A binder for this site has to cover hydrophobic side chains while accommodating the acids and lysines around them. The site spans helix, strand and loop on a ribosomal L7Ae/L30e/S12e/Gadd45 family protein from Eubacteriales, and the binder is an antibody Fv. All structures and binding effects here are computed, not measured.

Target sequence: MDTDTLGPSSVVGFKQVIRGLKSNLFKQVFIALDADKHIKTLIEEEADKKSVDVVYINTKEELGKLCGIEINAAAAALLK

Starting Fv: VH: QVQLQESGPGLVKPSETLSLTCTVSGFSVSNNNLHWVRQAPGKGLEWLGVIKVGELIKYNTPFTSRLTISVDTSKNQFSLKLSSVTAADTAVYYCARERFLALAHWGQGTLVTVSS VL: EIVLTQSPDFQSVTPKEKVTITCRASQSVHKLLHWYQQKPDQSPKLLIKHASDTLSGIPSRFSGSGSGTDFTLTINSLEAEDAATYYCQQSYTLPWTFGQGTKLEIK

Computed backbone of the complex, before any changes:
């Protein structure tokens, strides 16, 4: 039982995170440090425009576990 | 245009307090991680500390008893005070703005000389 | 506190040569290692963030690699304007720390 997950107010996945950032839905985003540079740059730029906090997680594997999924995650976010 | 500019006295007497102000434009001091870094003449860079208003203040270990970093949100400025200075505190002092866990924007630096 | 050790301290290099500067961390900083260039009488300038992320406005001859404890800054085909001191810096844990610097001269 993983008790360290982000919970029900979270969104997982690069495309979901980008769309939600553009719609100003998030108070915080998470980016895996080993995510593809293109993905990191897109999220960083959009979060900067919307003044949304960025938290870095060391690996995609760790971020996937934080999100409560069994696959790697490049990005995740918390709803306002 | 993001800009940072250090200001303050260039000469400070030993045992007195070194006081510097960083005036910023293009961003708010209220929503940013703000750093001080110094460089003794001919030497490397030394991180002094960071402030984020209402969330974080951290000083480098050798400076915890002498260093104060503060913010004036009404003037969009942040400041450094270093008490009980000696010649070893002679350096160029930089203010810097953090983006994405890196020091992305730097002031031009100001030399402070500690001399009797 | 995480100590960063750069190598070499100083290097004199012929223009157009490839230059490699290393940074070793006393414990893992993952990819939170950054490189700065400081030209004489100037402020440091961020060259590379997160070990290998390139930045707008930085010449493509600069690249970075590494993760964990061992990091490399590479300058392909060195130019005269690259004469500077280069610093690595970690932001994995507070206090943030810099390497001691690597001074490059061109000749």
């Amino acid at each position: 039982m993983d008790t360290d997950t982000l919970g029900p107010s979270s969104v997982v996945g690069f495309k979901q995170v980008i769309r939600g950032l553009k719609s100003n839905l998030f108070k915080q985003v998470f980016i895996a440090l080993d995510a593809d540079k293109h993905i990191k740059t897109l999220i960083e730029e959009e979060a900067d425009k919307k003044s949304v906090d960025v938290v870095y997680i060391n690996t995609k594997e760790e971020l996937g576990k934080l999100c409560g999924i069994e696959i790697n995650a490049a990005a995740a976010a918390l709803l306002k | 245009q993001v800009q940072l500019q250090e200001s303050g006295p260039g000469l400070v007497k030993p045992s007195e307090t070194l006081s510097l102000t960083c005036t910023v434009s293009g961003f708010s001091v209220s929503n940013n991680n703000l750093h001080w870094v110094r460089q003794a003449p001919g030497k490397g860079l030394e991180w002094l500390g960071v402030i984020k208003v209402g969330e974080l203040i951290k000083y480098n270990t050798p400076f915890t008893s002498r260093l104060t970093i503060s913010v004036d949100t009404s003037k969009n400025q942040f400041s450094l005070k270093l008490s009980s200075v000696t010649a070893a505190d002679t350096a160029v002092y930089y203010c810097a703005r953090e983006r994405f866990l890196a020091l992305a924007h730097w002031g031009q630096g100001t030399l402070v000389t500690v001399s009797s | 506190e995480i100590v960063l050790t750069q190598s070499p301290d100083f290097q004199s290099v012929t223009p157009k040569e490839k230059v490699t500067i290393t940074c070793r961390a006393s414990q893992s900083v993952h990819k939170l290692l950054h490189w700065y260039q400081q030209k004489p009488d100037q402020s440091p300038k961020l060259l590379i963030k997160h070990a290998s992320d390139t930045l707008s406005g930085i010449p493509s001859r600069f690249s970075g690699s590494g993760s964990g404890t061992d990091f490399t800054l590479t300058i392909n085909s060195l130019e005269a304007e690259d004469a500077a001191t280069y610093y690595c810096q970690q932001s994995y844990t507070l206090p943030w720390t810099f390497g001691q610097g690597t001074k490059l001269e061109i000749k």

Numbering is sequential along each chain, with HC and LC marking the antibody's heavy and light chains. Each mutant is built from and compared with the template, the best design so far.

What does LC D53→W do in CDR-L2? It is predicted to diminish binding sharply. The aspartate lies against target K37 and forms a salt bridge with target K40. Tryptophan cannot supply that charge, which may be why the mutant has no reliably modelled binding position.

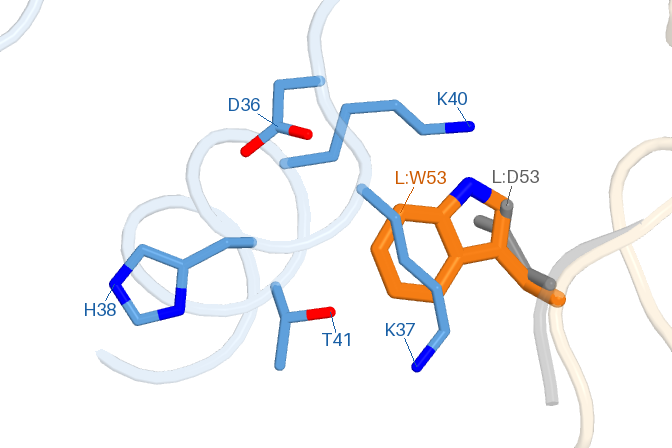
LC D53→W is overlaid on the template's pose, with the old side chain gray, the new one orange and target K37, H38 and K40 blue. Throughout, dashed lines are the polar contacts of just the one model drawn; the text goes by what most predictions agree on, which may be fewer bonds.

How does HC L101→F fare in CDR-H3? Computed binding goes far down. Leucine rests against target Y56, whereas the mutant cannot be placed with confidence. A larger, rigid ring may fit poorly beside that tyrosine.

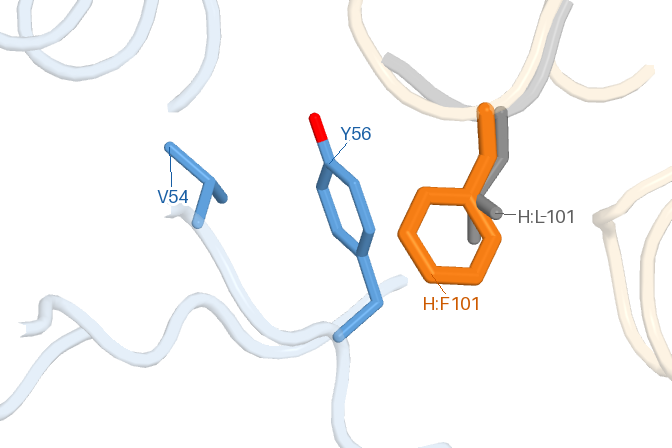
HC L101→F is shown with target V54 and Y56.

What follows from LC D53→Y? The modelled interface deteriorates badly, and its geometry becomes uncertain. Tyrosine can form hydrogen bonds, but its neutral hydroxyl is probably a poor substitute for a carboxylate facing target K40.

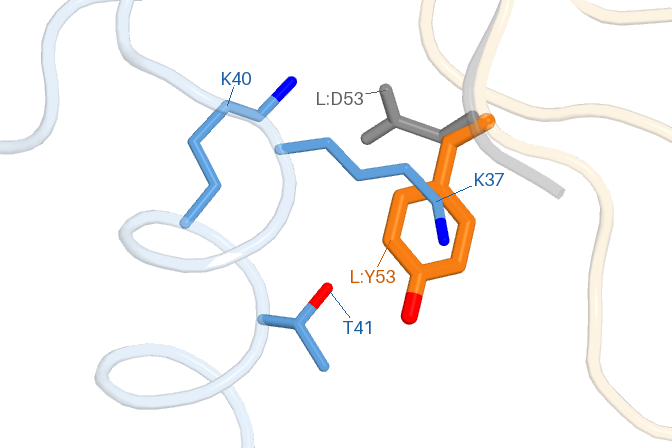
LC D53→Y is overlaid on the template's pose near target K37, K40 and T41.

What about LC H50→W in CDR-L2? It is predicted to destabilize the complex greatly. Histidine contacts target L33 and Y56 and hydrogen-bonds to target K40. No dependable pose emerges with tryptophan, whose double ring may be too large here.

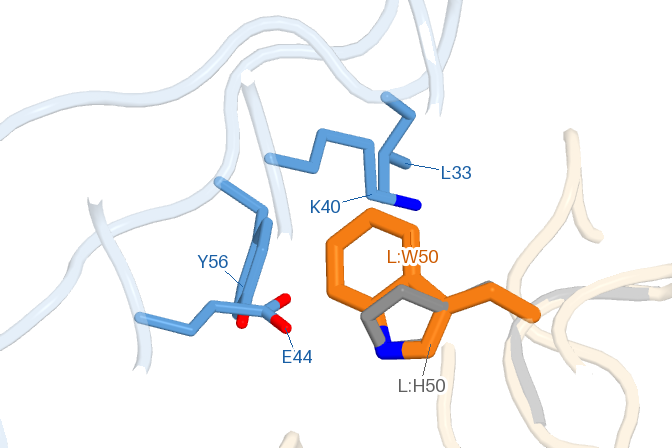
LC H50→W is overlaid on the template's pose among target L33, K40, E44 and Y56.

How does the template respond to HC L101→V? Predicted binding is much reduced. Valine is shorter than the leucine that meets target Y56, but the mutant's placement is too uncertain for contacts to explain the loss.

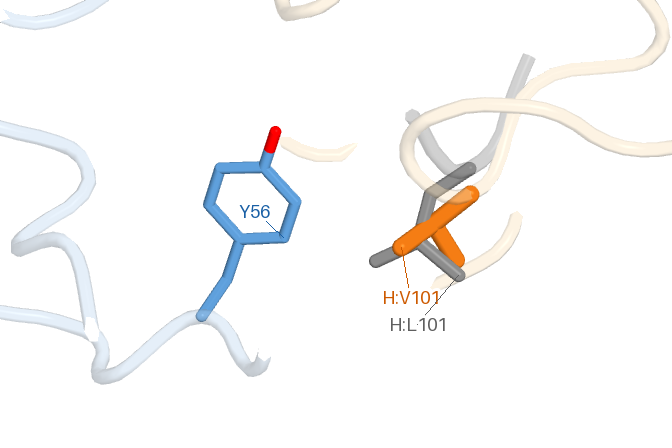
HC L101→V appears beside target Y56.

What happens with HC K52→M in CDR-H2? Computed binding goes down steeply. The lysine forms a salt bridge with the target's own D53. Methionine has similar reach but no charge, so losing that pairing plausibly explains why no convincing complex is modelled.

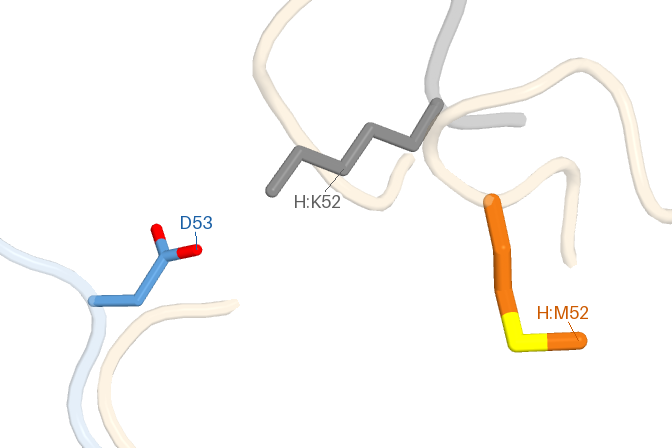
HC K52→M is drawn with target D53.

How does HC F100→H affect the complex? It is predicted to boost binding and becomes the template. This CDR-H3 phenylalanine lies against target E44, D48 and Y56. Histidine stays against E44 and Y56 and hydrogen-bonds to D48, suggesting that a polar ring better suits this acidic helix face.

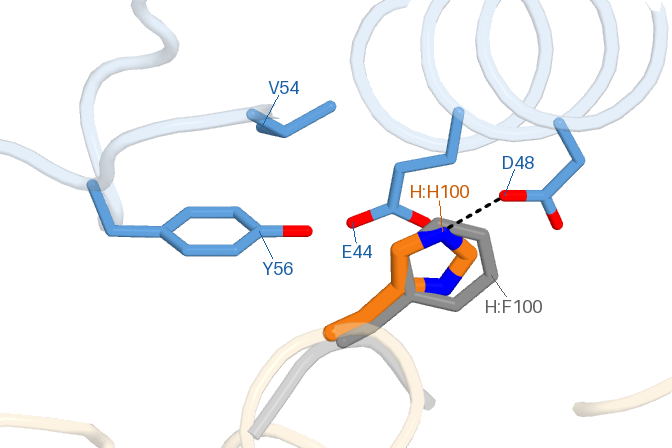
HC F100→H is shown with target E44, D48 and Y56.

What does LC K31→M do in CDR-L1? The modelled interface improves, and the mutation is kept. Lysine contacts target L33, while methionine reaches both L33 and D34. Its flexible, nonpolar chain probably covers this target loop more snugly.

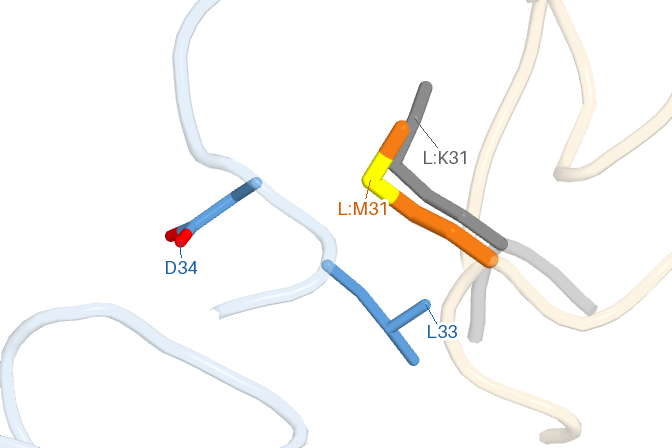
LC K31→M appears beside target L33 and D34.

What is the effect of LC H50→Y? Predicted binding is greatly reduced. Tyrosine retains contact with target L33 and Y56, adds packing against K40 and E44, and trades the hydrogen bond to K40 for bonds to E44 and Y56. These richer contacts do not explain the loss, though both tyrosine and tryptophan may be too bulky to replace histidine.

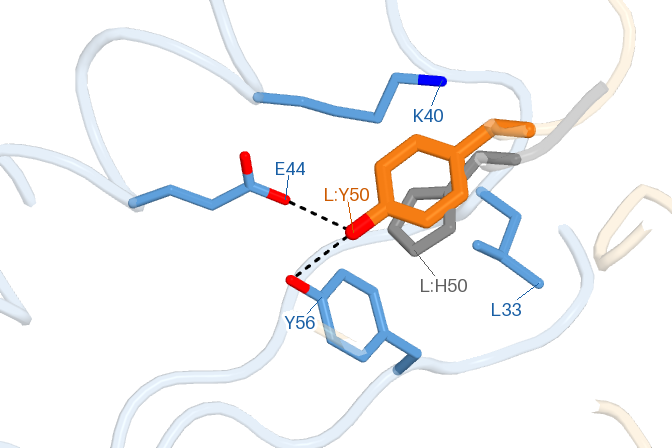
LC H50→Y is drawn among target L33, K40, E44 and Y56.

How does HC H100→N compare? Computed binding goes down. Asparagine still touches target E44 and Y56, but hydrogen-bonds to Y56 instead of D48. Together with the phenylalanine result, this suggests that histidine's advantage lies in a ring that can also bond to the target's D48.

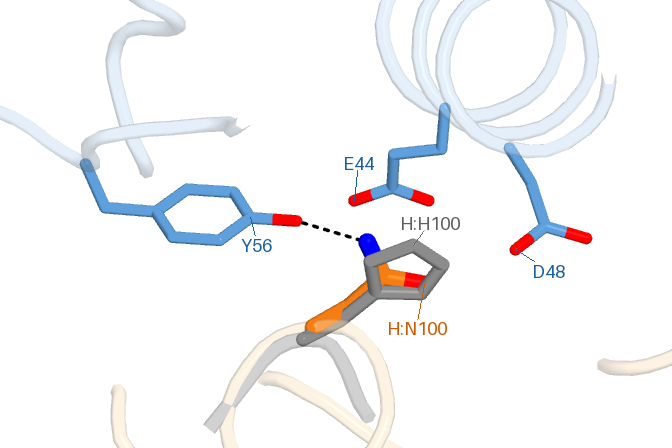
HC H100→N is shown with target E44, D48 and Y56.

What do LC H30→N and LC S52→K do together? The pair is predicted to stabilize the complex, and both enter the template. In CDR-L1, asparagine preserves histidine's packing and hydrogen bond with target N58. In CDR-L2, serine only grazes target K37, whereas lysine lies against target D34 and bonds to the A35 backbone, despite the nearby positive charge of target K40. LC D53 also settles against that target lysine. This mutant alone cannot apportion the credit.

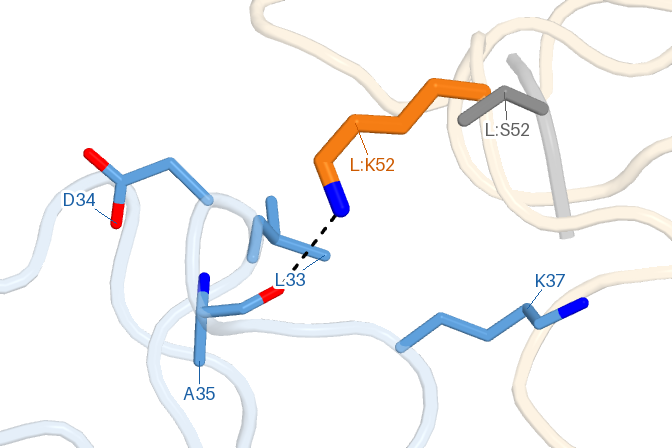
LC S52→K appears with target L33, D34, A35 and K37.

What comes of LC D53→E? The modelled interface deteriorates severely. Glutamate keeps the salt bridge to target K40 but brings its charge near target E44, and LC K52 loses its hold on target D34 and A35. The extra methylene seems to disturb the local arrangement, so charge alone appears insufficient.

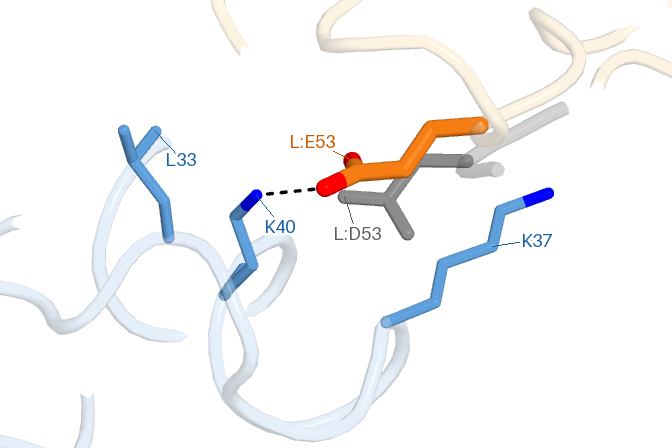
LC D53→E is drawn with target L33, K37 and K40.

And LC D53→R? It is predicted to diminish binding greatly, leaving no trustworthy pose. Arginine puts a long, positive side chain where aspartate meets target K37 and K40, probably turning attraction into repulsion.

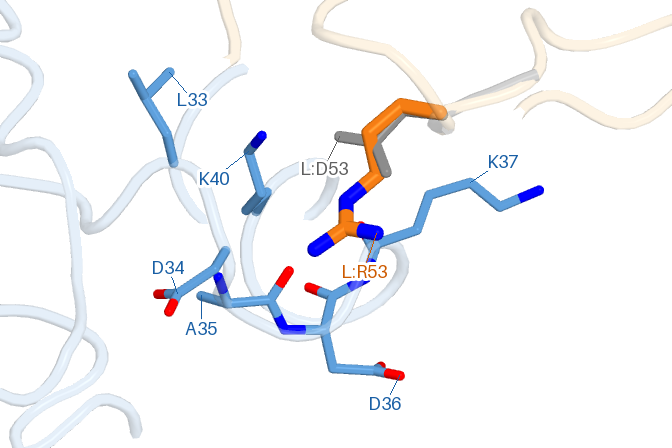
LC D53→R is overlaid on the template's pose near target D34, D36, K37 and K40.

How does LC M31→E fare? Computed binding goes far down. Glutamate merely brushes target L33 and D34, which methionine covers, and LC K52 loses its contacts with target D34 and A35. Repulsion between the new carboxylate and target D34 is a likely cause.

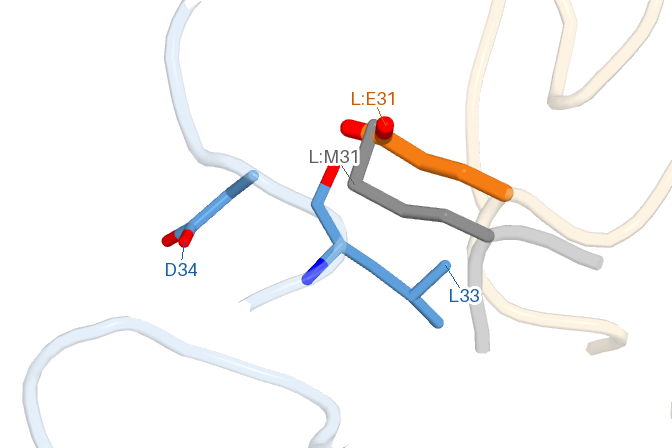
LC M31→E appears beside target L33 and D34.

What does LC L32→W do in CDR-L1? It is predicted to destabilize the complex strongly. Leucine makes a hydrophobic contact with target L33. Tryptophan may overcrowd that spot, although the mutant's pose is too uncertain to tell.

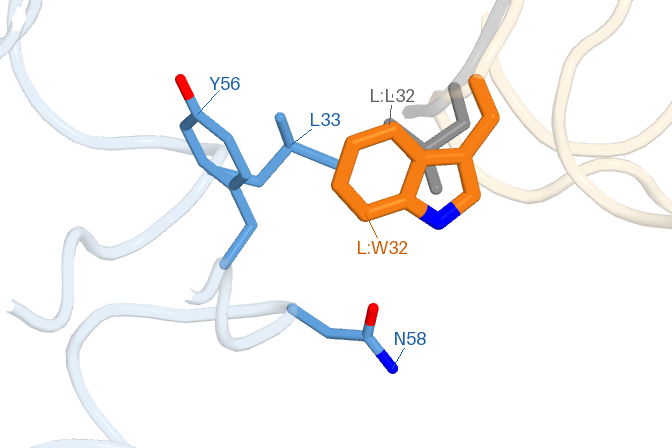
LC L32→W is shown with target L33, Y56 and N58.

What happens when LC K52→S restores the serine? Predicted binding is reduced. A hydrogen bond from serine's backbone to target K37 replaces lysine's contacts with target D34 and A35, and LC N30, M31 and H50 each lose some packing. Because LC N30 remains, this comparison isolates a benefit from the lysine, which may help seat the neighbouring residues.

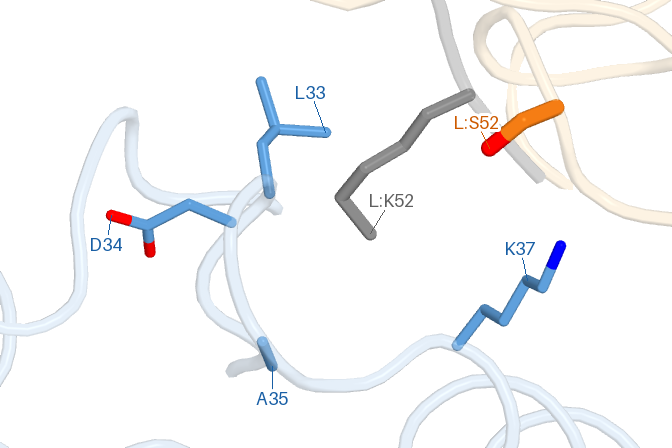
LC K52→S is drawn with target L33, D34, A35 and K37.

How does HC L101→V behave in the current template? Predicted binding is essentially unchanged, and leucine stays. Either side chain rests against target Y56. Given the earlier large loss from this mutation, the contacts acquired since may make the shorter side chain tolerable.

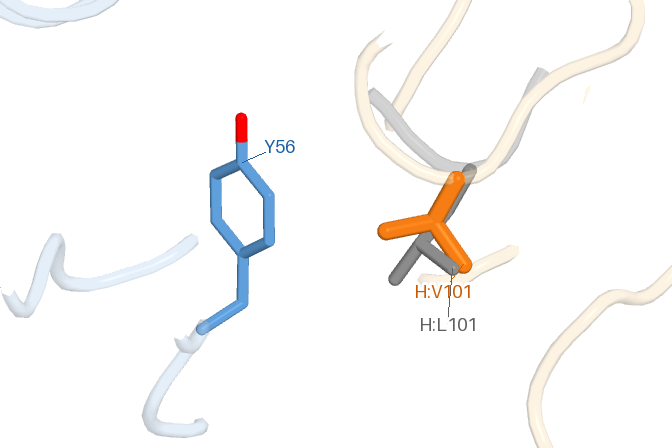
HC L101→V is shown next to target Y56.

What about LC L94→R in CDR-L3? Computed binding goes up, and the mutant becomes the template. Neither leucine nor arginine touches the target consistently, so direct contacts do not explain the gain.

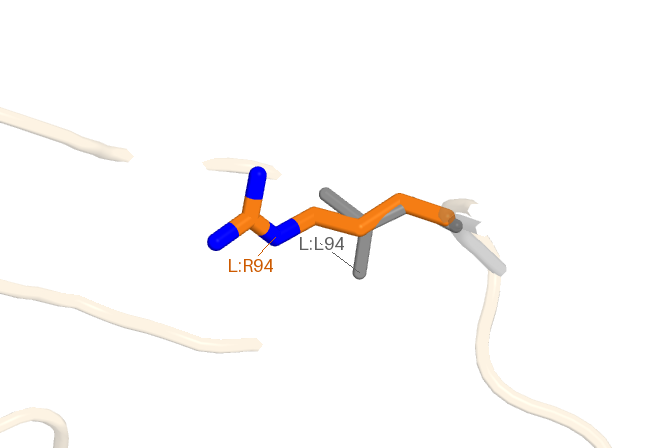
LC L94→R is shown with no target residue close enough to draw.

This last template is the best design overall. It carries HC F100→H with LC H30→N, K31→M, S52→K and L94→R, and its predicted binding is much improved over the start, with a confidently modelled interface.

Final Fv: VH: QVQLQESGPGLVKPSETLSLTCTVSGFSVSNNNLHWVRQAPGKGLEWLGVIKVGELIKYNTPFTSRLTISVDTSKNQFSLKLSSVTAADTAVYYCARERHLALAHWGQGTLVTVSS VL: EIVLTQSPDFQSVTPKEKVTITCRASQSVNMLLHWYQQKPDQSPKLLIKHAKDTLSGIPSRFSGSGSGTDFTLTINSLEAEDAATYYCQQSYTRPWTFGQGTKLEIK

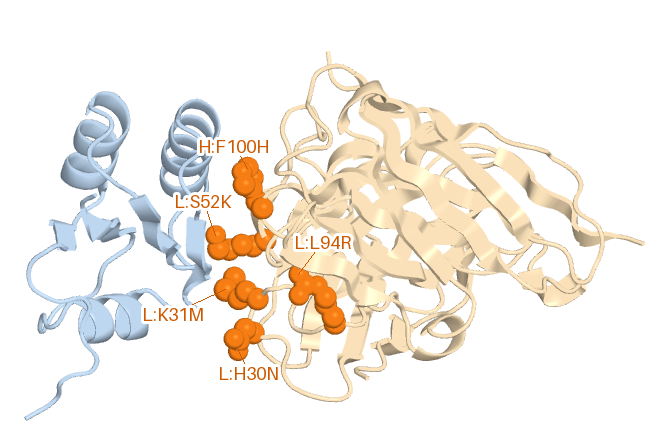
The final complex shows the target in pale blue, the binder in pale orange and the mutated side chains as orange spheres.

The predictions favor moderately sized side chains over target L33 and Y56: nonpolar LC M31, LC L32 and HC L101, together with LC H50, which also bonds to target K40. Along the target's helix, they favor matched charges and polar groups, with a short acid at LC 53 for target K40, LC K49 for target E44, and HC R99 and the hydrogen-bonding ring of HC H100 for target D48. At the target's loops, LC K52 reaches D34 and the A35 backbone, while LC N30 rests against N58. Arginine at LC 94 and lysine at HC 52 are also favored, although neither shows a steady contact in the final model.

The predictions disfavor larger aromatics at LC 32, LC 50 and HC 101, an acid at LC 31, and every tested replacement of LC D53, even the one that preserves its charge.